The target is an Mth938-like domain-containing protein from Legionellaceae.

Target sequence: MEIQLESTEPHTIRSYSDQSVLVSDKTLYHSCIISRQSIQTTWPIHTIEELTVDHLAALLQDKPDVIILGHTGKPTLLPHIASELSKQKIGIECMPLGAACRTFNVLLSEHRAVVLGIILAG

Starting nanobody binder, numbered sequentially along the chain: QVQLVESGGGLVQAGGSLRLSCAASGFTVSTTNHHWYRQAPGKEREWVAAILRGLGGTHYADSVKGRFTISRDNAKNTVYLQMNSLKPEDTAVYYCNVDDFSDDGGDDQYWGQGTQVTVSS

Backbone model:
């Protein structure tokens, strides 16, 4: 069964590894934020547990309805500081990087207001 | 062993309702992202709905928003798709999918076998 979605969106995630993501024909080696509108290549975070108000503010810049946090670390619960966004009717959850990229691509292709935060250790 | 078993498909008249079930075994439904996809004859598979783990919420394709509801029953380890106000264009094989099952940072995905939904005029 083929599960791959065809998408014409320029910010579709093309590939990923434990150390990088490929988007818009660029390989990014550091934590970044991706939306339909932008690719923010400077997001100074290396683990999900480090999330701060400033990190969250960056995720909110493009006014998402849903935020997906992908990371390469151990399975972990969404930090409480981030879970507070659900009270503002903004969906937010963390998951393994691969699932995050695939979920982002699906929601992006369906024109949802989705933001992907990619957390890489490097 | 991870398994997904869809059920609840069938023949229904336009305007009717069906509830699809995706019964999971080998993992807990609350810890994964669940999607419904559908594929009509001669068409590409299309995404229908998702229920994301934790606080990620529910999400719907525009073609089904307001008519379909995805939900999760942790006690039965089952994800549902309630389909109301069905139209002939909803006719398809419906598949459930789980994505983010990862014990090792890998990105395993699992699919059910599909269940046929046919909506007659």

All structures and effects on binding here are computational predictions, not measurements.

## Variant 1

Is changing binder leucine 52 to lysine affinity-enhancing, affinity-reducing or affinity-neutral?

It is predicted to be strongly affinity-reducing. Leu52, in CDR2, rests against the target's helical Thr103, whereas the lysine variant cannot be placed reliably on the target. A charged side chain probably suits this close packing poorly. The starting sequence remains the working design.

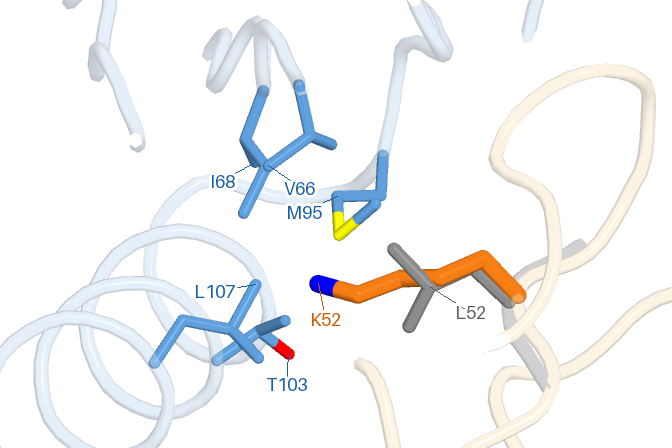
Binder leucine 52 to lysine near target Val66, Met95, Thr103 and Leu107, with the old side chain gray, the new one orange and target residues blue. Dashes in these pictures mark polar contacts in a single prediction; the text counts only contacts that most of the models share.

## Variant 2

Does changing aspartate 100 to glutamine in CDR3 leave the binder's affinity intact?

No, predicted affinity actually increases. Asp100 lies against target Ala99, while Gln100 makes no lasting contact. Instead, binder Phe101 reaches target Ala99 and binder Asp107 meets target Pro96. Removing a charge from this acidic loop may help it settle. The substitution joins the working design.

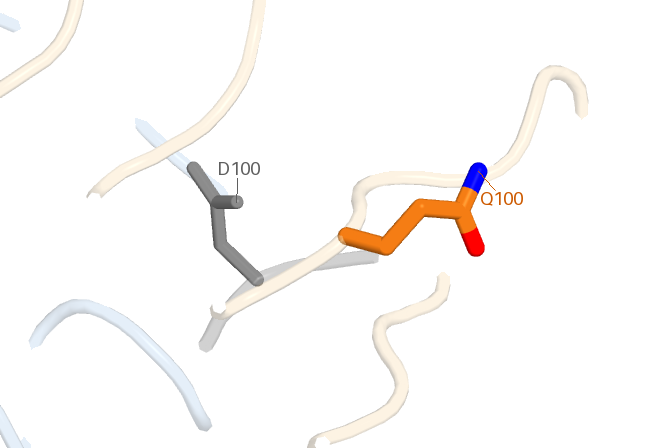
Binder aspartate 100 to glutamine, with no target residue near enough to draw.

## Variant 3

Suppose the binder takes asparagine 33 to isoleucine, arginine 53 to alanine and glutamine 100 to tyrosine. Would that be an upgrade for binding?

No, a large predicted downgrade. In the working design, CDR1's Asn33 touches target Met95 and hydrogen-bonds to target Thr103, binder Arg53 forms a salt bridge with target Glu93, and binder Gln100 has no regular partner. The variant has no dependable binding arrangement, and no single substitution can be blamed. None is kept.

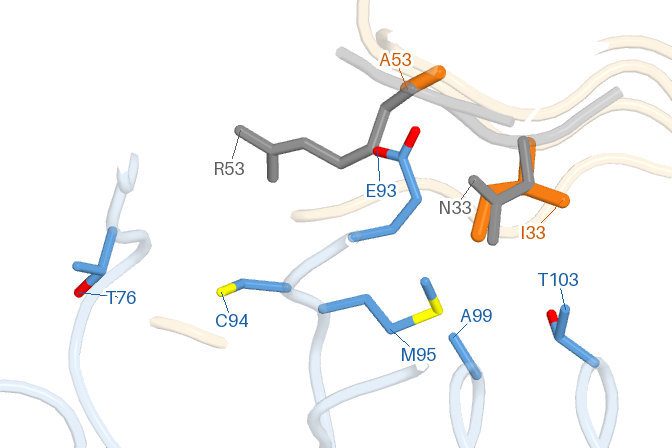
Binder asparagine 33 to isoleucine and arginine 53 to alanine, with target Glu93, Met95 and Thr103.

## Variant 4

How would you categorise binder leucine 52 to isoleucine?

Affinity-reducing, by prediction. Isoleucine still contacts target Thr103, but the binder repositions. Despite new contacts elsewhere, its Asn33 leaves target Met95, and its framework Trp47 leaves target Leu107 and Glu110. Both side chains are hydrophobic and equal in size, so isoleucine's branching nearer the backbone is the likely problem. Leucine stays.

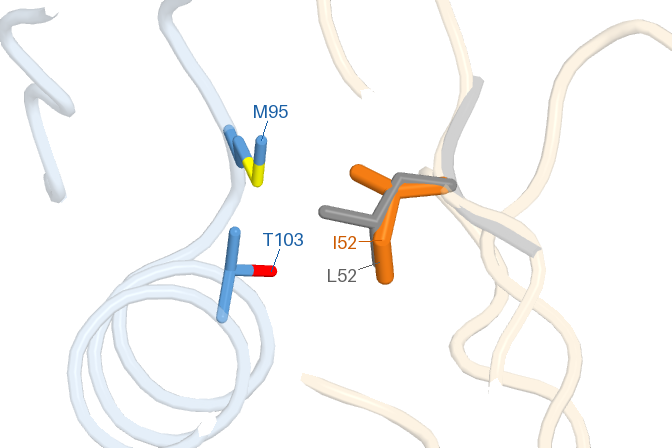
Binder leucine 52 to isoleucine, with target Met95 and Thr103.

## Variant 5

Is the binder's affinity intact after glycine 57 to serine, aspartate 107 to glutamate and glutamine 109 to arginine?

No, it is predicted to rise. In CDR2, Ser57 adds a hydrogen bond to target Glu93 that glycine lacks. In CDR3, Glu107 retains aspartate's contacts with target Pro96, Gly98 and Ala99 and its salt bridge to target Arg102. It also hydrogen-bonds to the backbone of Gly98 and Ala99, plausibly through its longer reach.

Binder Arg109 lies against target Arg102 as glutamine does, but brings like charges together. The credit cannot be divided, and all three substitutions are carried forward.

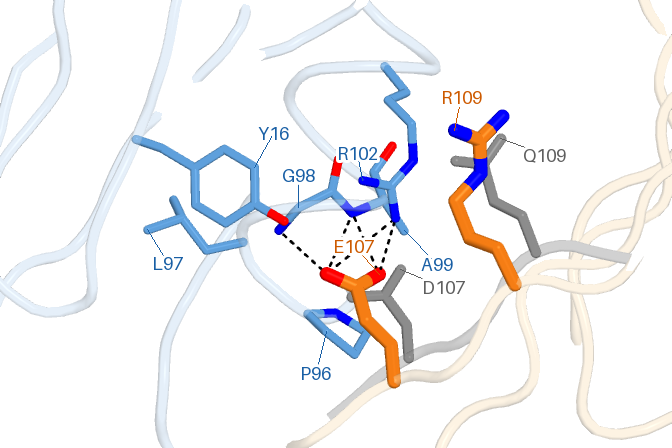
Binder aspartate 107 to glutamate and glutamine 109 to arginine, with target Pro96, Gly98, Ala99 and Arg102.

## Variant 6

Would asparagine 33 to histidine, aspartate 104 to glutamate and arginine 109 to tyrosine together upgrade the binder?

No, the prediction is a steep downgrade. Beforehand, binder Asn33 only brushes target Met95, Ala99 and Thr103, CDR3's Asp104 grazes target Gly73, and binder Arg109 adjoins target Arg102. Afterwards, no convincing complex emerges, so the cause is unresolved. The working design stands.

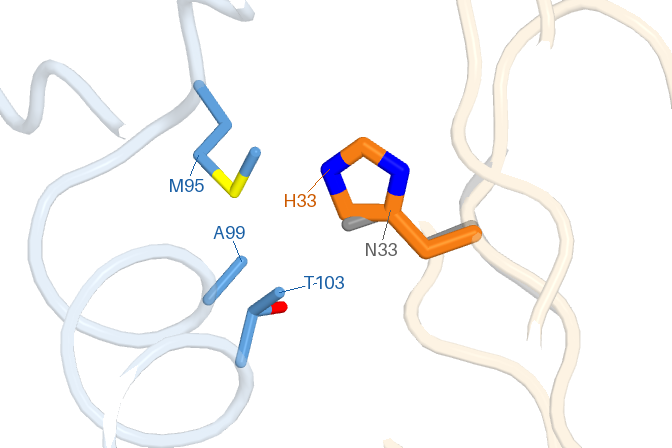
Binder asparagine 33 to histidine, with target Met95, Ala99 and Thr103.

## Variant 7

Does binder glycine 54 to leucine enhance affinity, reduce it or leave it alone?

It sharply reduces predicted affinity. This CDR2 glycine has no consistent contact. Leucine reaches target Glu93, but the binder moves, breaking its Ser57 hydrogen bond to Glu93 and parting its Trp47 and Asp62 from target Glu110. The loop may need glycine's small size or flexibility, and glycine is retained.

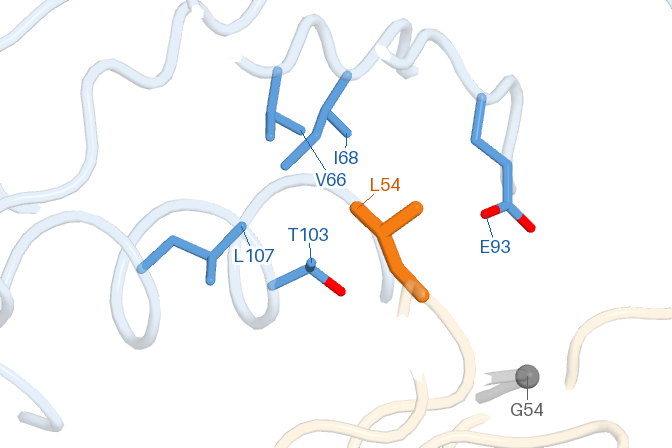
Binder glycine 54 to leucine, with target Val66, Glu93, Thr103 and Leu107.

## Variant 8

Does affinity hold when binder glycine 105 changes to alanine?

No, predicted affinity drops a long way. Gly105, in CDR3, skims target Gly73, Lys74, Pro75 and Pro96, whereas alanine only grazes target Met1. Binder Phe101 loses target Ala99, and binder Glu107 loses target Pro96 and its hydrogen bond to Gly98. Even a methyl group seems to disturb this loop, so the substitution is dropped.

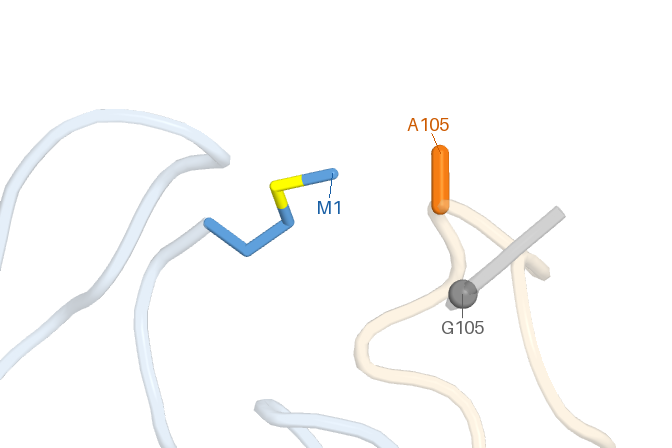
Binder glycine 105 to alanine, with target Met1.

## Variant 9

Suppose the binder receives threonine 31 to asparagine, arginine 53 to alanine and aspartate 108 to glutamate. Is that an upgrade?

Yes, a predicted upgrade. Binder positions 31 (CDR1) and 108 (CDR3) have no stable contacts before or after. Binder Arg53 by now only brushes target Thr76, Leu77, Glu93 and Cys94, and alanine just grazes Glu93.

The binder resettles: its Gly54 backbone hydrogen-bonds to target Glu93, and its Leu55 meets target Lys89 and Ile90. Its Ser57 loses the bond to Glu93, and its Leu52 leaves target Thr103. A smaller residue 53 may let CDR2 approach differently, though no variant isolates that. All three enter the working design.

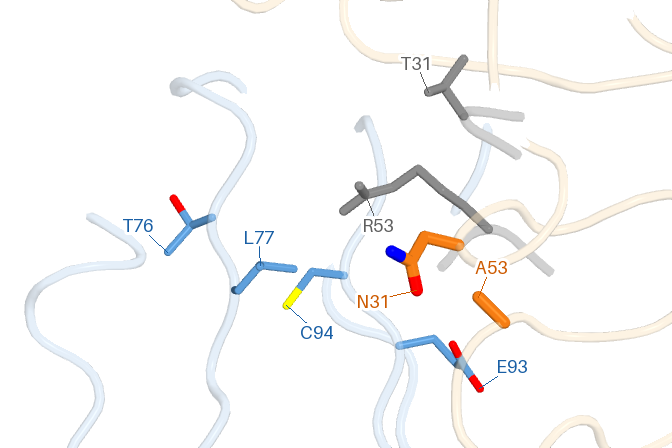
Binder arginine 53 to alanine and threonine 31 to asparagine, with target Thr76, Leu77, Glu93 and Cys94.

## Variant 10

On this working design, which category fits binder glycine 54 to leucine?

Affinity-reducing, as modelled. Glycine's backbone hydrogen bond to target Glu93 gives way to a leucine contact with target Leu77. The binder shifts, regaining some earlier contacts but pulling its Leu55 off target Lys89, Ile90 and Gly91. In both settings, bulk here appears to displace CDR2. Glycine stays.

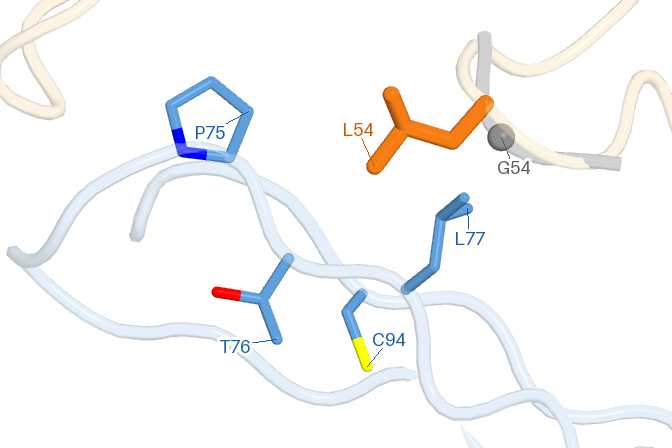
Binder glycine 54 to leucine, with target Pro75, Thr76, Leu77 and Cys94.

## Variant 11

Does binder alanine 53 to glycine leave affinity intact?

Yes, predicted affinity is about the same. Either residue only grazes target Glu93. Among other exchanges, binder Leu52 regains target Thr103 while binder Leu55 loses target Lys89 and Ile90. The methyl group seems to matter little, and the working design keeps alanine.

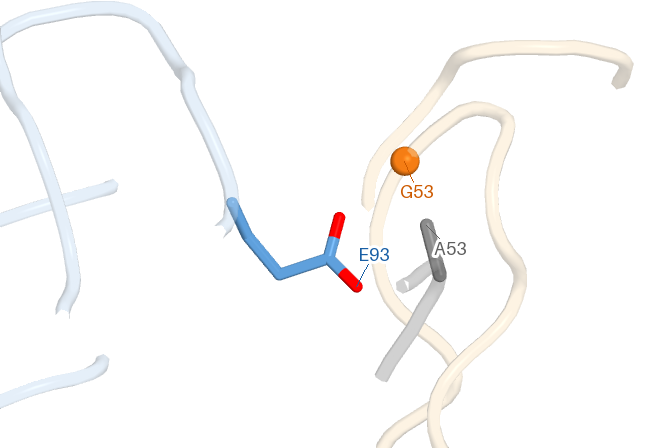
Binder alanine 53 to glycine, with target Glu93.

## Variant 12

Would swapping binder glycine 105 to leucine be an upgrade?

No, a major downgrade is predicted. Glycine now passes lightly over target Thr72 and Gly73, while leucine finds no lasting partner. The binder reorients, gaining contacts at target Thr103 and Glu110 but losing CDR2's Gly54 bond to target Glu93 and its Leu55 contacts with target Lys89 and Ile90. The side chain probably reshapes CDR3, and it is not kept.

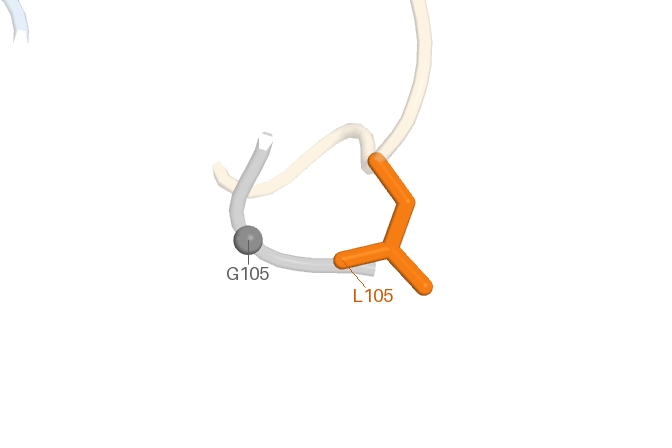
Binder glycine 105 to leucine, with no target residue within drawing range.

## Variant 13

Is binder asparagine 33 to glutamine enhancing, reducing or neutral for affinity?

It is predicted to be affinity-enhancing. Both amides lie against target Met95. The difference appears at nearby binder His35, which now touches and hydrogen-bonds to target Thr103. The longer side chain may adjust the fit enough to bring that histidine into reach. Gln33 is carried forward.

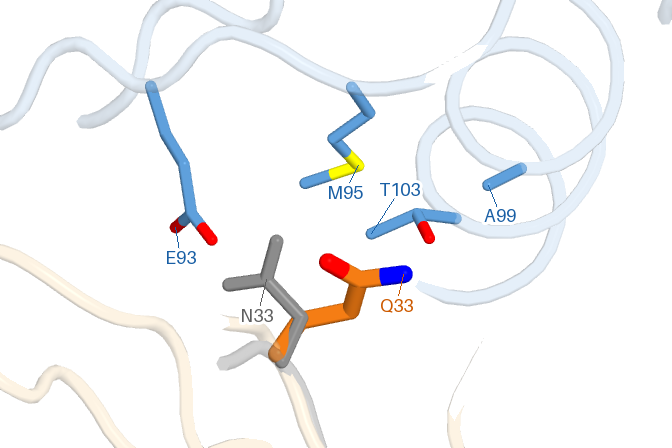
Binder asparagine 33 to glutamine, with target Glu93, Met95, Ala99 and Thr103.

## Variant 14

Is affinity preserved by binder glycine 105 to serine?

No, computed affinity falls heavily. Serine loses glycine's light touch on target Thr72 and Gly73, and the binder moves. Its Gln33 trades target Met95 for a hydrogen bond to target Thr103, which binder His35 lets go. Small, large and polar replacements all fare badly, suggesting a backbone shape or tight space that suits glycine. The working design is unchanged.

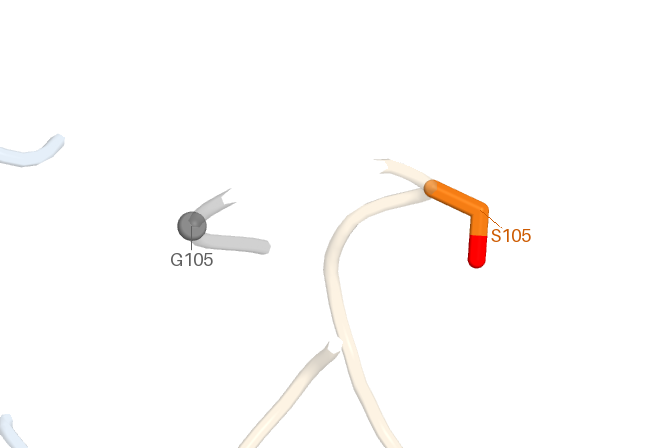
Binder glycine 105 to serine, with no target residue close enough to show.

## Variant 15

Suppose binder leucine 52 changes to alanine. Would binding benefit?

No, this is a large predicted downgrade. Leu52 now sits against Val66 on a target strand, and with alanine the binder finds no reliable placement. The short side chain probably leaves a hydrophobic space unfilled. Leucine remains.

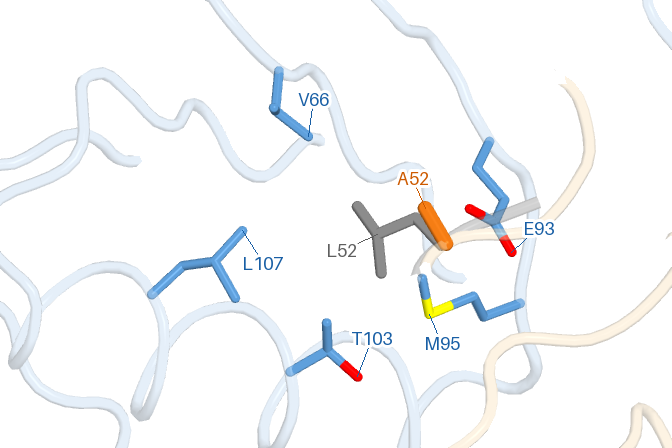
Binder leucine 52 to alanine, with target Val66, Met95, Thr103 and Leu107.

## Variant 16

How would you categorise the binder combination of leucine 52 to phenylalanine, phenylalanine 101 to leucine and arginine 109 to asparagine?

Strongly affinity-reducing, by prediction. In the working design, Leu52 meets target Val66 and Arg109 flanks target Arg102. Binder Phe101 nestles among target His71, Gly73, Lys74, Pro75, Met95 and Pro96. The variant yields no trustworthy complex. Crowding at position 52 or losing the ring at 101 could explain this, but the effects cannot be separated. None is adopted.

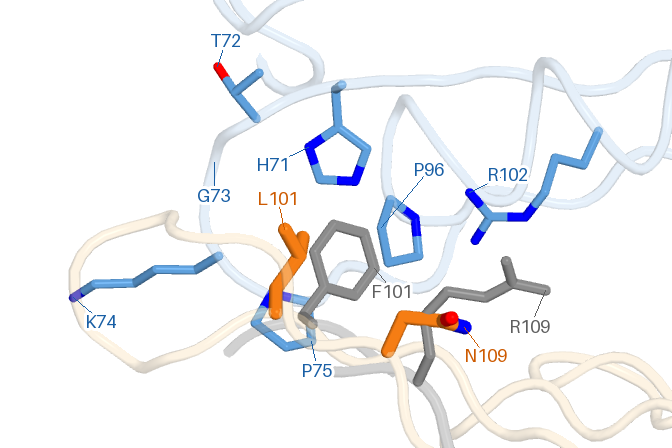
Binder phenylalanine 101 to leucine and arginine 109 to asparagine, with target His71, Pro75, Pro96 and Arg102.

## What the target favors

Variant 13 is the best design overall, predicted to bind far better than the start, with a confidently modelled interface. It carries Asn31, Gln33, Ala53, Ser57, Gln100, Glu107, Glu108 and Arg109.

Final sequence: QVQLVESGGGLVQAGGSLRLSCAASGFTVSNTQHHWYRQAPGKEREWVAAILAGLGSTHYADSVKGRFTISRDNAKNTVYLQMNSLKPEDTAVYYCNVDQFSDDGGEERYWGQGTQVTVSS

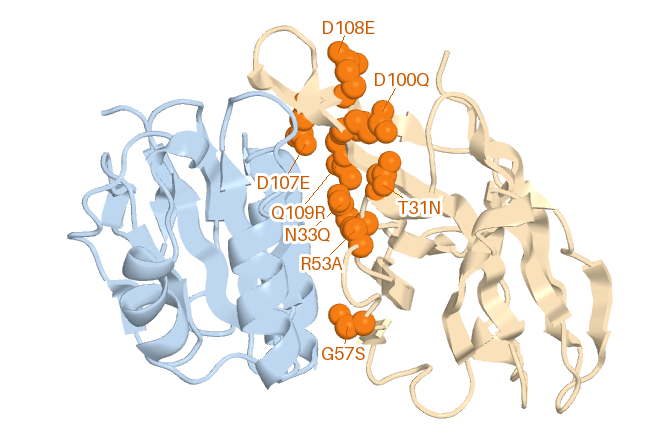
The final complex, with the target pale blue, the binder pale orange and side chains that differ from the start as orange spheres.

The predictions favor a binder that covers the target's helical face from Gly98 to Glu110 and the neighbouring strands. In CDR3, acidic Asp99 and Glu107 pair with target Arg102, and aromatic Phe101 fits between the target's Gly73–Pro75 loop and its Met95 and Pro96. Neutral glutamine is preferred to aspartate at binder position 100, and glutamine to asparagine at 33, where it meets target Met95 while binder His35 bonds to target Thr103.

In CDR2, the favored pattern is leucine at 52 against target Val66, a small residue at 53 whose backbone bonds to target Glu93, and Leu55 along target Lys89 to Gly91. Binder Trp47 covers target Val106, while binder His59, Tyr60 and Lys65 supply polar partners for target Glu110. Those last contacts, like that of Leu55, come from residues never varied.

The predictions argue against charge, a smaller side chain or altered branching at binder position 52, against bulk at 54, and against replacing glycine at 105, even though it makes little contact itself.